The target is glutathione transferase from seed plants (Spermatophyta).

Target sequence: MGFSILIVTLFLPMQPFGTVPAVVDGDYKIFESRAVMRYVAEKYRSQGPDLLGKTVEDRGQVEQWLDVEATTYHPPLLNLTLHVMFASVMGFPADQKLIKESEEKLAAVLDVYEAHLSKSKYLAGDFVSLADLAHLPFTDYLVGPIGKAYMIKDRKHVSAWWDDISSRPAWKEVLEKYSLPA

Starting minibinder: MKLSKKDKQLLKDFFALPDAKTLFLIINEIFPDDEEIKKEFRKSFEPDIEIAKKIKKILKKYF

The predicted pose of the binder on its target:
């Protein structure tokens, strides 16, 4: 039994904002996926790869690119997800202006990534970290059902980075269990 | 928008799915060879799997 982590709220949210995932570890509660991933990575740091970085400087790079993912990369990609994938399912017209603006914003972010990844194997350095892995679920939507794989594939270094992280056995196992149809 | 309360909750749960995938990914990275730990963690997400199946069926109708 070495685990006390239970996901209690995925279908019946028990966290203050009514969103998932919320994680319970014994008596300890934590929510927000980006906080949860840091908690789990810190708790089990000695068990596998160090996803947080070894030094305070490496950790600073990991946290920097996690913040970029959350504040700059994710918002335009979320808009594409909502308006390209779900607008017709939810019965509202897709906002074509917002789609165009969001693609332009995401392209600008990816241009910054392209320049950076021409000089760094992964976002935080020569090691894979939470900063890279946090991109996987929504970027998988971008390259699949959103139908904008060219945004990744037309950028040499972003494409190589994406191929590297998306080919990891850990992610392939997630896809095996939880993928939407292509 | 004329979504029922239940359909709104289903969509909220669907948007939580990428976050759950992130957590599974992290567990799989930390414990790549421990199938028992990964299986136990996946059991905690079994209700999410059923929601994902429903959404997959809905989306297949439209995509």
């Amino acid at each position: 039994m070495g685990f006390s982590i239970l996901i209690v709220t995925l279908f019946l949210p028990m966290q203050p904002f009514g969103t998932v995932p919320a994680v319970v570890d014994g008596d300890y509660k934590i929510f927000e996926s980006r906080a949860v991933m840091r908690y789990v990575a810190e708790k089990y740091r000695s068990q596998g790869p160090d996803l947080l970085g070894k030094t305070v400087e490496d950790r600073g790079q990991v946290e920097q690119w996690l913040d970029v993912e959350a504040t700059t990369y994710h918002p335009p990609l979320l808009n594409l997800t909502l308006h390209v994938m779900f607008a017709s399912v939810m019965g509202f017209p897709a906002d074509q202006k917002l789609i165009k603006e969001s693609e332009e914003k995401l392209a600008a972010v990816l241009d910054v990534y392209e320049a950076h990844l021409s000089k760094s194997k992964y976002l935080a350095g020569d090691f894979v970290s939470l900063a890279d892995l946090a991109h996987l679920p929504f970027t998988d939507y971008l390259v699949g059902p959103i139908g904008k794989a060219y945004m990744i594939k037309d950028r040499k270094h972003v494409s190589a980075w994406w191929d590297d992280i998306s080919s990891r056995p850990a992610w392939k196992e997630v896809l095996e269990k939880y993928s939407l149809p292509a | 928008m004329k979504l029922s309360k239940k359909d709104k909750q289903l969509l909220k749960d669907f948007f939580a799915l990428p976050d759950a995938k992130t957590l599974f990914l992290i567990i799989n990275e930390i414990f790549p060879d421990d199938e028992e730990i990964k299986k136990e963690f996946r059991k905690s997400f079994e209700p999410d799997i059923e929601i994902a199946k429903k959404i997959k069926k809905i989306l297949k109708k439209y995509f």

All structures and binding effects described here are computed predictions, not measurements.

## Round 1

The binder receives D13E+F14A+F31L+F45A. Its Phe14 rests on target Phe86, Tyr141 and Leu180, Phe31 on target Phe3, Tyr44 and Gln47, and Phe45 on target Leu10, which Asp13 grazes. What follows is a predicted impairment of binding, so the starting design remains the baseline.

No reliable pose emerges. Removing three aromatic rings probably costs too much hydrophobic contact.

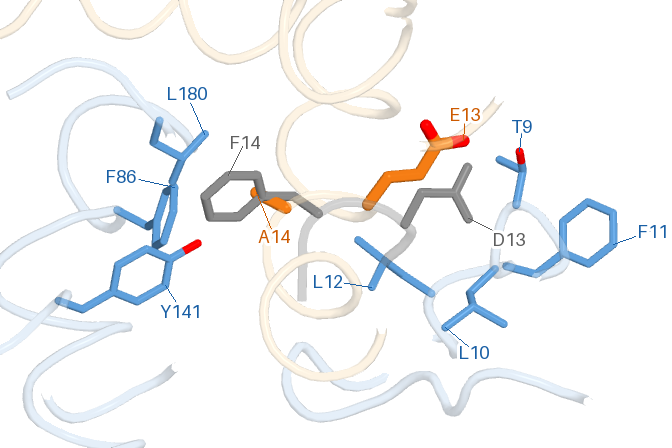
F14A and D13E (old side chains gray, new orange), with target residues including Leu10, Phe86 and Tyr141 in blue. In every panel, a dashed line is a polar contact in that particular model; the text follows the consensus of the predictions, so the two can differ.

## Round 2

In D19E+I51L+F63Q, binder Asp19 starts against target Pro21, hydrogen-bonded to Ser33; Ile51 has no regular partner, and Phe63 meets target Met85. What this does to predicted binding is essentially nothing, and the baseline stays.

Glu19 touches target Ser33 without the hydrogen bond, and Gln63 leaves Met85, suggesting neither original interaction is essential.

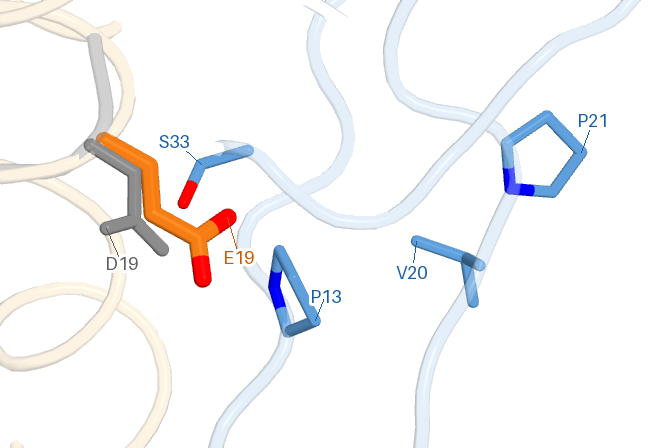
D19E beside target Pro21 and Ser33.

## Round 3

L3I+L11S+K21M replaces two leucines touching target Met90 and a lysine lying among target Pro137, Trp171, Val174 and Tyr178. The binder ends up with better predicted binding, and this becomes the baseline.

Ile3 and Ser11 make no lasting contact. Met21 keeps the lysine's neighbors but loses a hydrogen bond to the target's Tyr178 backbone. Sparing this hydrophobic patch a charge may outweigh that loss.

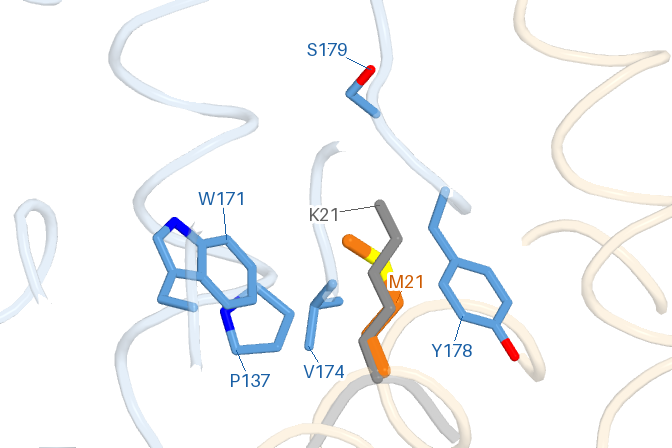
K21M among target Pro137, Trp171, Val174 and Tyr178.

## Round 4

Next comes I27N+E29Q+I49Q+Y62V. Binder Glu29 forms a salt bridge with target Arg168, Ile27 grazes target Val40, and Ile49 and Tyr62 meet target Tyr178 and Val89, respectively. The predicted consequence is severely impaired binding, so the baseline holds.

The binder cannot be placed confidently. Neutralizing the glutamate and making two isoleucines polar could both contribute.

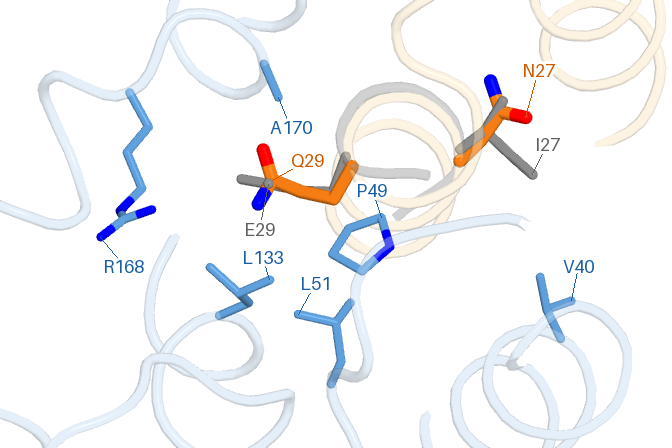
E29Q and I27N with target Val40, Leu133 and Arg168.

## Round 5

F31W+D48I+K56S alters the binder's loop residue Phe31, beside target Phe3, Tyr44 and Gln47, along with Asp48, on target Leu10 and Tyr178, and Lys56, on target Pro181. The variant does little to computed binding and is set aside.

Trp31, Ile48 and Ser56 retain target Tyr44, Leu10 and Pro181, respectively, perhaps preserving enough packing.

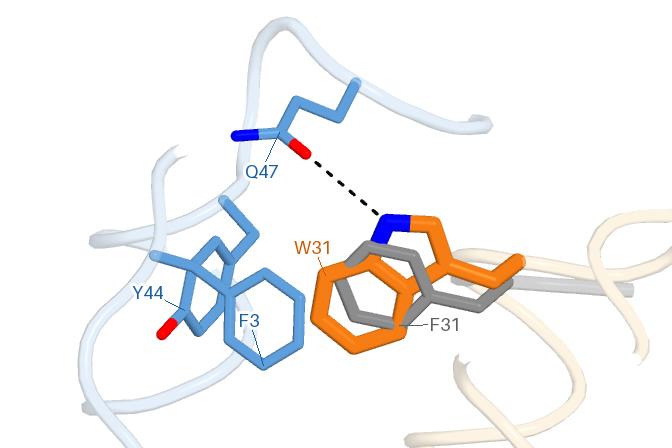
F31W near target Phe3, Tyr44 and Gln47.

## Round 6

Before F14N+L25W+Y62T, binder Phe14 touches target Met85 and Tyr141, Leu25 nestles among target Leu133, Leu136, Ala170 and Trp171, and Tyr62 meets target Val89. The design comes out binding worse in the prediction and is dropped.

The pose shifts: Trp25 trades target Leu136 and Ala170 for Leu130, Asn14 meets target Phe86, and Thr62 disengages. The indole may be too bulky, though two aromatic rings also disappear.

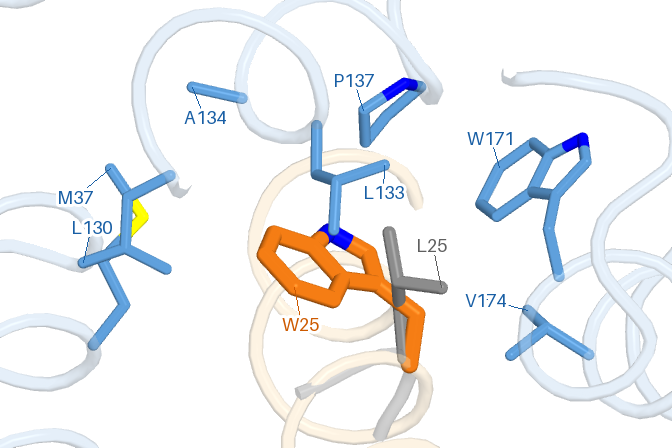
L25W among target Leu130, Leu133 and Trp171.

## Round 7

The mutations are F15E+F31A+S44A. Binder Phe15 lies against target Leu78 and Leu82, Phe31 against the patch around target Tyr44, and Ser44 against target Val8. Weaker predicted binding follows, leaving the baseline unchanged.

Glu15 keeps only target Leu82, and both alanines make just glancing contact. A carboxylate against leucine is a plausible penalty, as is the lost loop packing.

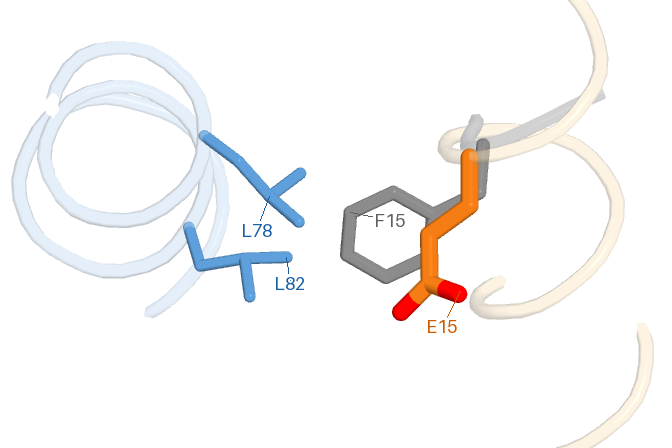
F15E beside target Leu78 and Leu82.

## Round 8

D19I+M21F replaces the aspartate bonded to target Ser33 and the methionine in the pocket at target Trp171. Its effect is to reduce predicted binding, and neither mutation is kept.

Ile19 stays in place without the hydrogen bond, while Phe21 loses target Pro137 and Trp171. Since that bond seemed dispensable in round 2, I suspect the rigid ring fits less well than flexible methionine.

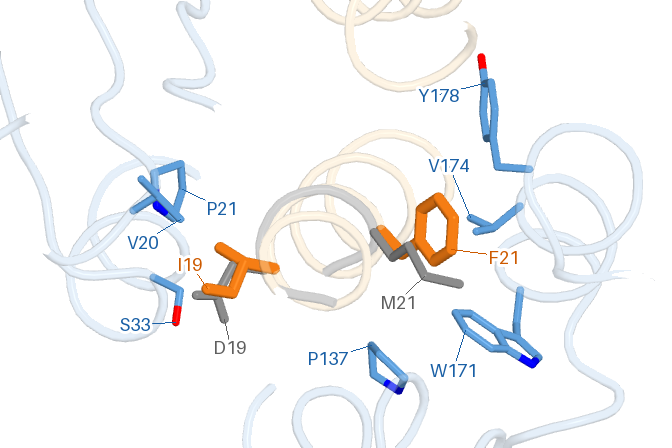
M21F and D19I with target Ser33, Pro137 and Trp171.

## Round 9

With D48F+I51V+F63N, the main contacts at stake are binder Asp48's with target Leu10 and Tyr178; Ile51 is unengaged and Phe63 skims target Pro145. The binder is predicted to bind better, and all three mutations carry forward.

Phe48 covers target Val8 and Leu10, while Val51 and Asn63 only brush the target. A ring may suit this nonpolar loop better than a carboxylate, but its contribution is not isolated.

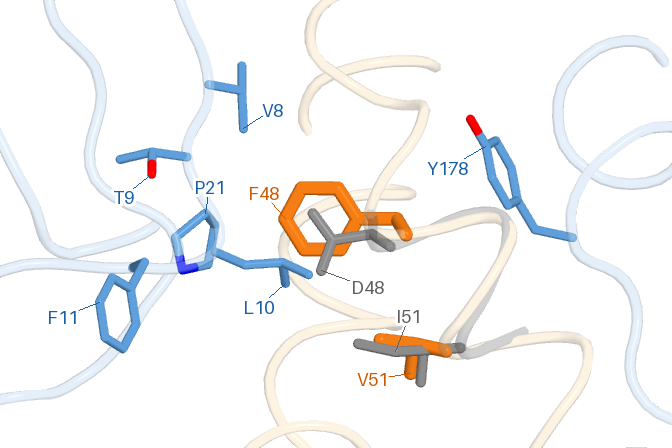
D48F and I51V near target Val8, Leu10 and Tyr178.

## Round 10

The binder now takes L17Y+A20Y+E29L. Its Leu17 lightly touches target Tyr141, Tyr178 and Leu180, Ala20 grazes target Pro21, and Glu29 pairs with target Arg168. The result is a loss of predicted binding, so the baseline stands.

Tyr17 hydrogen-bonds to the target's Tyr178 backbone and Tyr20 reaches target Val20 and Pro21, but Leu29 keeps only target Ala170. As in round 4, the missing salt bridge is a likely cost.

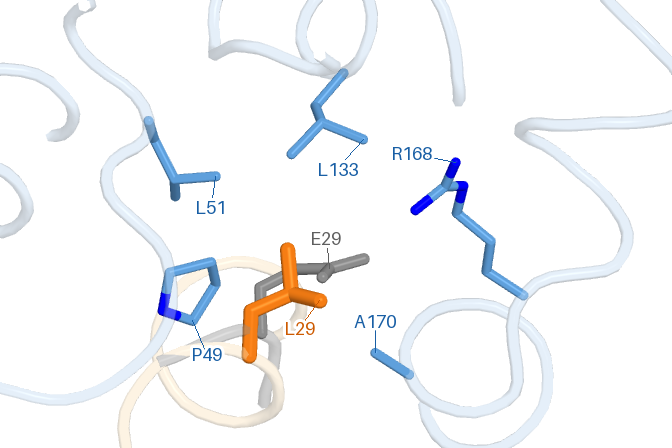
E29L beside target Leu133, Arg168 and Ala170.

## Round 11

D19P+E40K+F48Q changes binder residues touching, in turn, target Pro21 and Ser33, Ile5, and Val8 and Leu10. It leaves modelled binding about level and is not adopted.

Pro19 keeps both neighbors without a hydrogen bond, Lys40 skims target Phe3, and Gln48 turns to target Tyr178. Apparently position 48 can manage without a ring, at least in this combination.

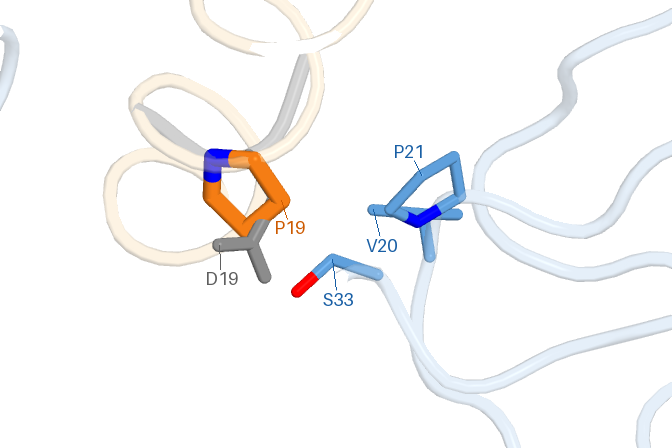
D19P beside target Val20, Pro21 and Ser33.

## Round 12

For L25M+Y62T, binder Leu25 starts in the pocket around target Leu133 and Trp171, and Tyr62 on target Ser88 and Val89. The design is expected to bind about as well as before, and the baseline is retained.

Met25 keeps the leucine's partners and adds target Arg168; Thr62 hardly reaches the target. This points to F14N or L25W as the likelier problem in round 6.

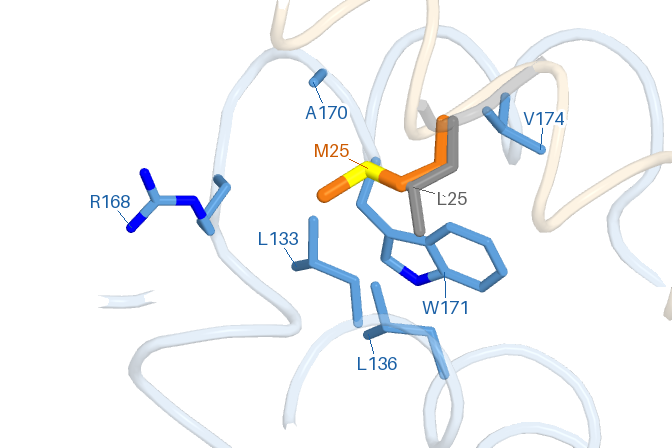
L25M among target Leu133, Leu136, Arg168 and Trp171.

## Round 13

L17V+F24Q changes binder Leu17, loosely beside target Tyr178, and Phe24, which lies across target Val174 and Tyr178. What follows is enhanced predicted binding and a new baseline.

Val17 now sits against target Tyr178, while Gln24 keeps only target Val174. Removing the ring may let the helix settle differently, though the contacts offer no clear explanation.

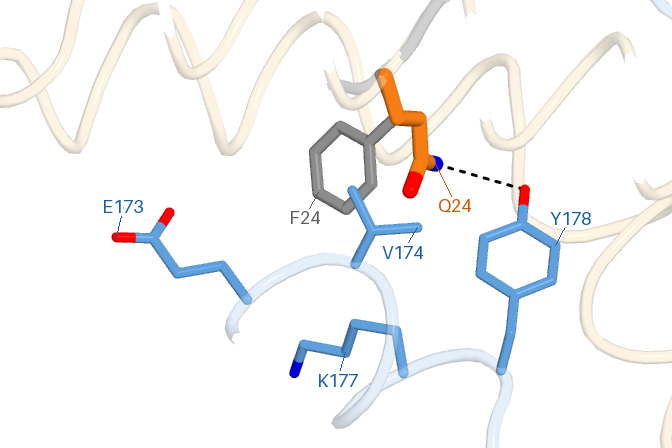
F24Q near target Val174 and Tyr178.

## Round 14

In L10I+S44A, binder Leu10 has no stable partner and Ser44 touches target Val8. What the pair does to computed binding is improve it, and both are kept.

Neither new residue holds a target contact, so the interface does not explain the gain. Alanine might stabilize the binder's second helix, in which case round 7's loss probably came from its companions.

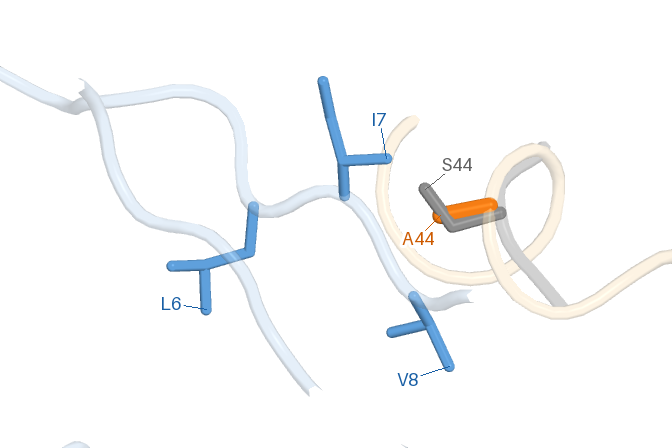
S44A near target Leu6, Ile7 and Val8.

## Round 15

F14L+A16V+L25F involves binder Phe14, on target Phe86 and Tyr141, Ala16, just reaching target Pro21, and Leu25, in its pocket beside target Trp171. Predicted binding ends up far worse, and the variant is discarded.

Leu14 exchanges target Tyr141 for Met90, Val16 has no partner, and Phe25 keeps the same neighbors. Crowding at 25 and losing the ring at 14 are both plausible causes, echoing round 6.

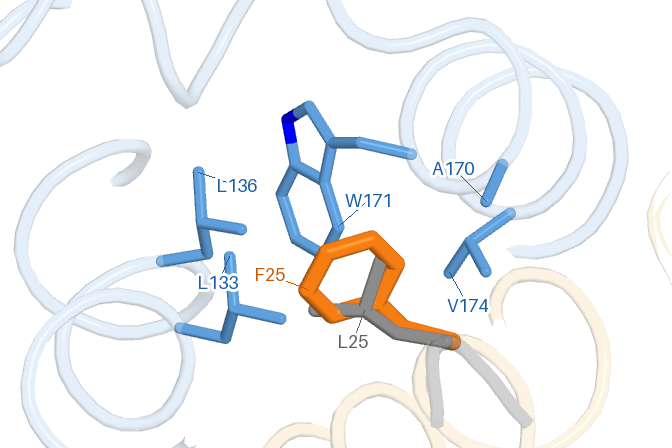
L25F among target Leu133, Leu136, Ala170 and Trp171.

## Round 16

The binder is changed by S11L+F14Y+R42K. Its Ser11 touches target Phe86, Phe14 spans target Phe86 and Tyr141, and Arg42 lies against the similarly charged target Lys177. A decline in predicted binding follows, and the baseline remains.

Tyr14 gains a hydrogen bond to target Tyr141, Leu11 adds target Val89 and Met90, and Lys42 keeps its partner. However, binder Phe15 loses target Leu78, so the added bulk may disturb neighboring packing.

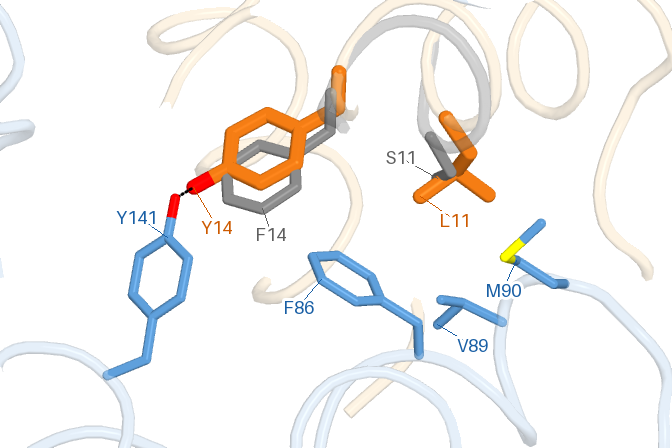
F14Y and S11L with target Phe86, Val89, Met90 and Tyr141.

## Round 17

Before P18T+F41Y+F45L+K53E, binder Pro18 rests on target Pro137, Phe138 and Tyr141, Phe41 is unengaged, and Phe45 and Lys53 skim the region around target Tyr178. The variant improves predicted binding and becomes the baseline.

Thr18 preserves the packing and hydrogen-bonds to target Tyr141. Tyr41 lies on target Leu6 and Val8, bonding to the Leu6 backbone and to target Tyr44. Leu45 and Glu53 meet target Leu10 and Ser179, respectively. Hydroxyls that find partners without sacrificing packing probably help, though no mutation is tested alone.

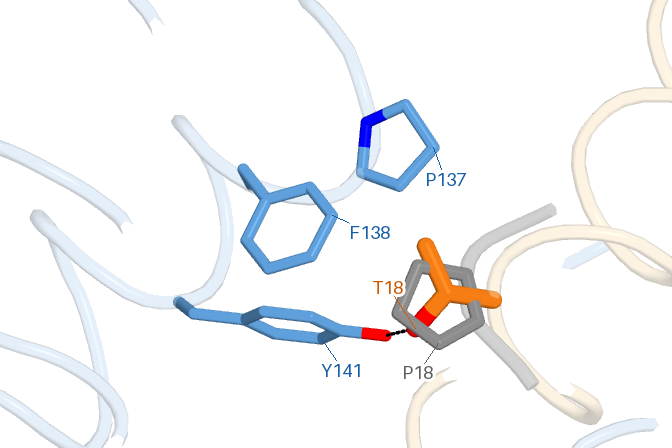
P18T beside target Pro137, Phe138 and Tyr141.

## The resulting design

The round 17 design is the best overall, with a confidently modelled interface and far better predicted binding than the start.

Final sequence: MKISKKDKQISKDFFAVTDAMTLQLIINEIFPDDEEIKKEYRKALEPFIEVAEKIKKILKKYN

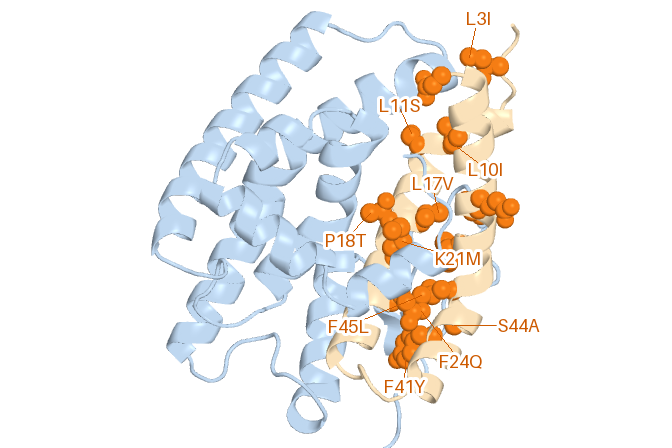
The final complex, target pale blue and binder pale orange, with side chains that differ from the start as orange spheres.

## What this target wants

The predictions favor a first helix with closely sized hydrophobic side chains: Phe14 against target Phe86 and Tyr141, Phe15 against target Leu78 and Leu82, Met21 beside target Trp171 and Val174, and leucine or methionine at 25 against target Leu133 and Leu136. Around these, they favor polar groups with definite partners: binder Glu29 with target Arg168, Thr18 with target Tyr141, and Tyr41 with target Tyr44 and the Leu6 backbone. Binder Leu45 and Phe48 cover target Leu10, though positions 19, 48, 51 and 63 appear fairly tolerant.

Because mutations came in groups, individual preferences remain inferences. The predictions argue against replacing binder Phe14, charging position 15, putting aromatic rings at 21 or 25, or removing the charge at 29.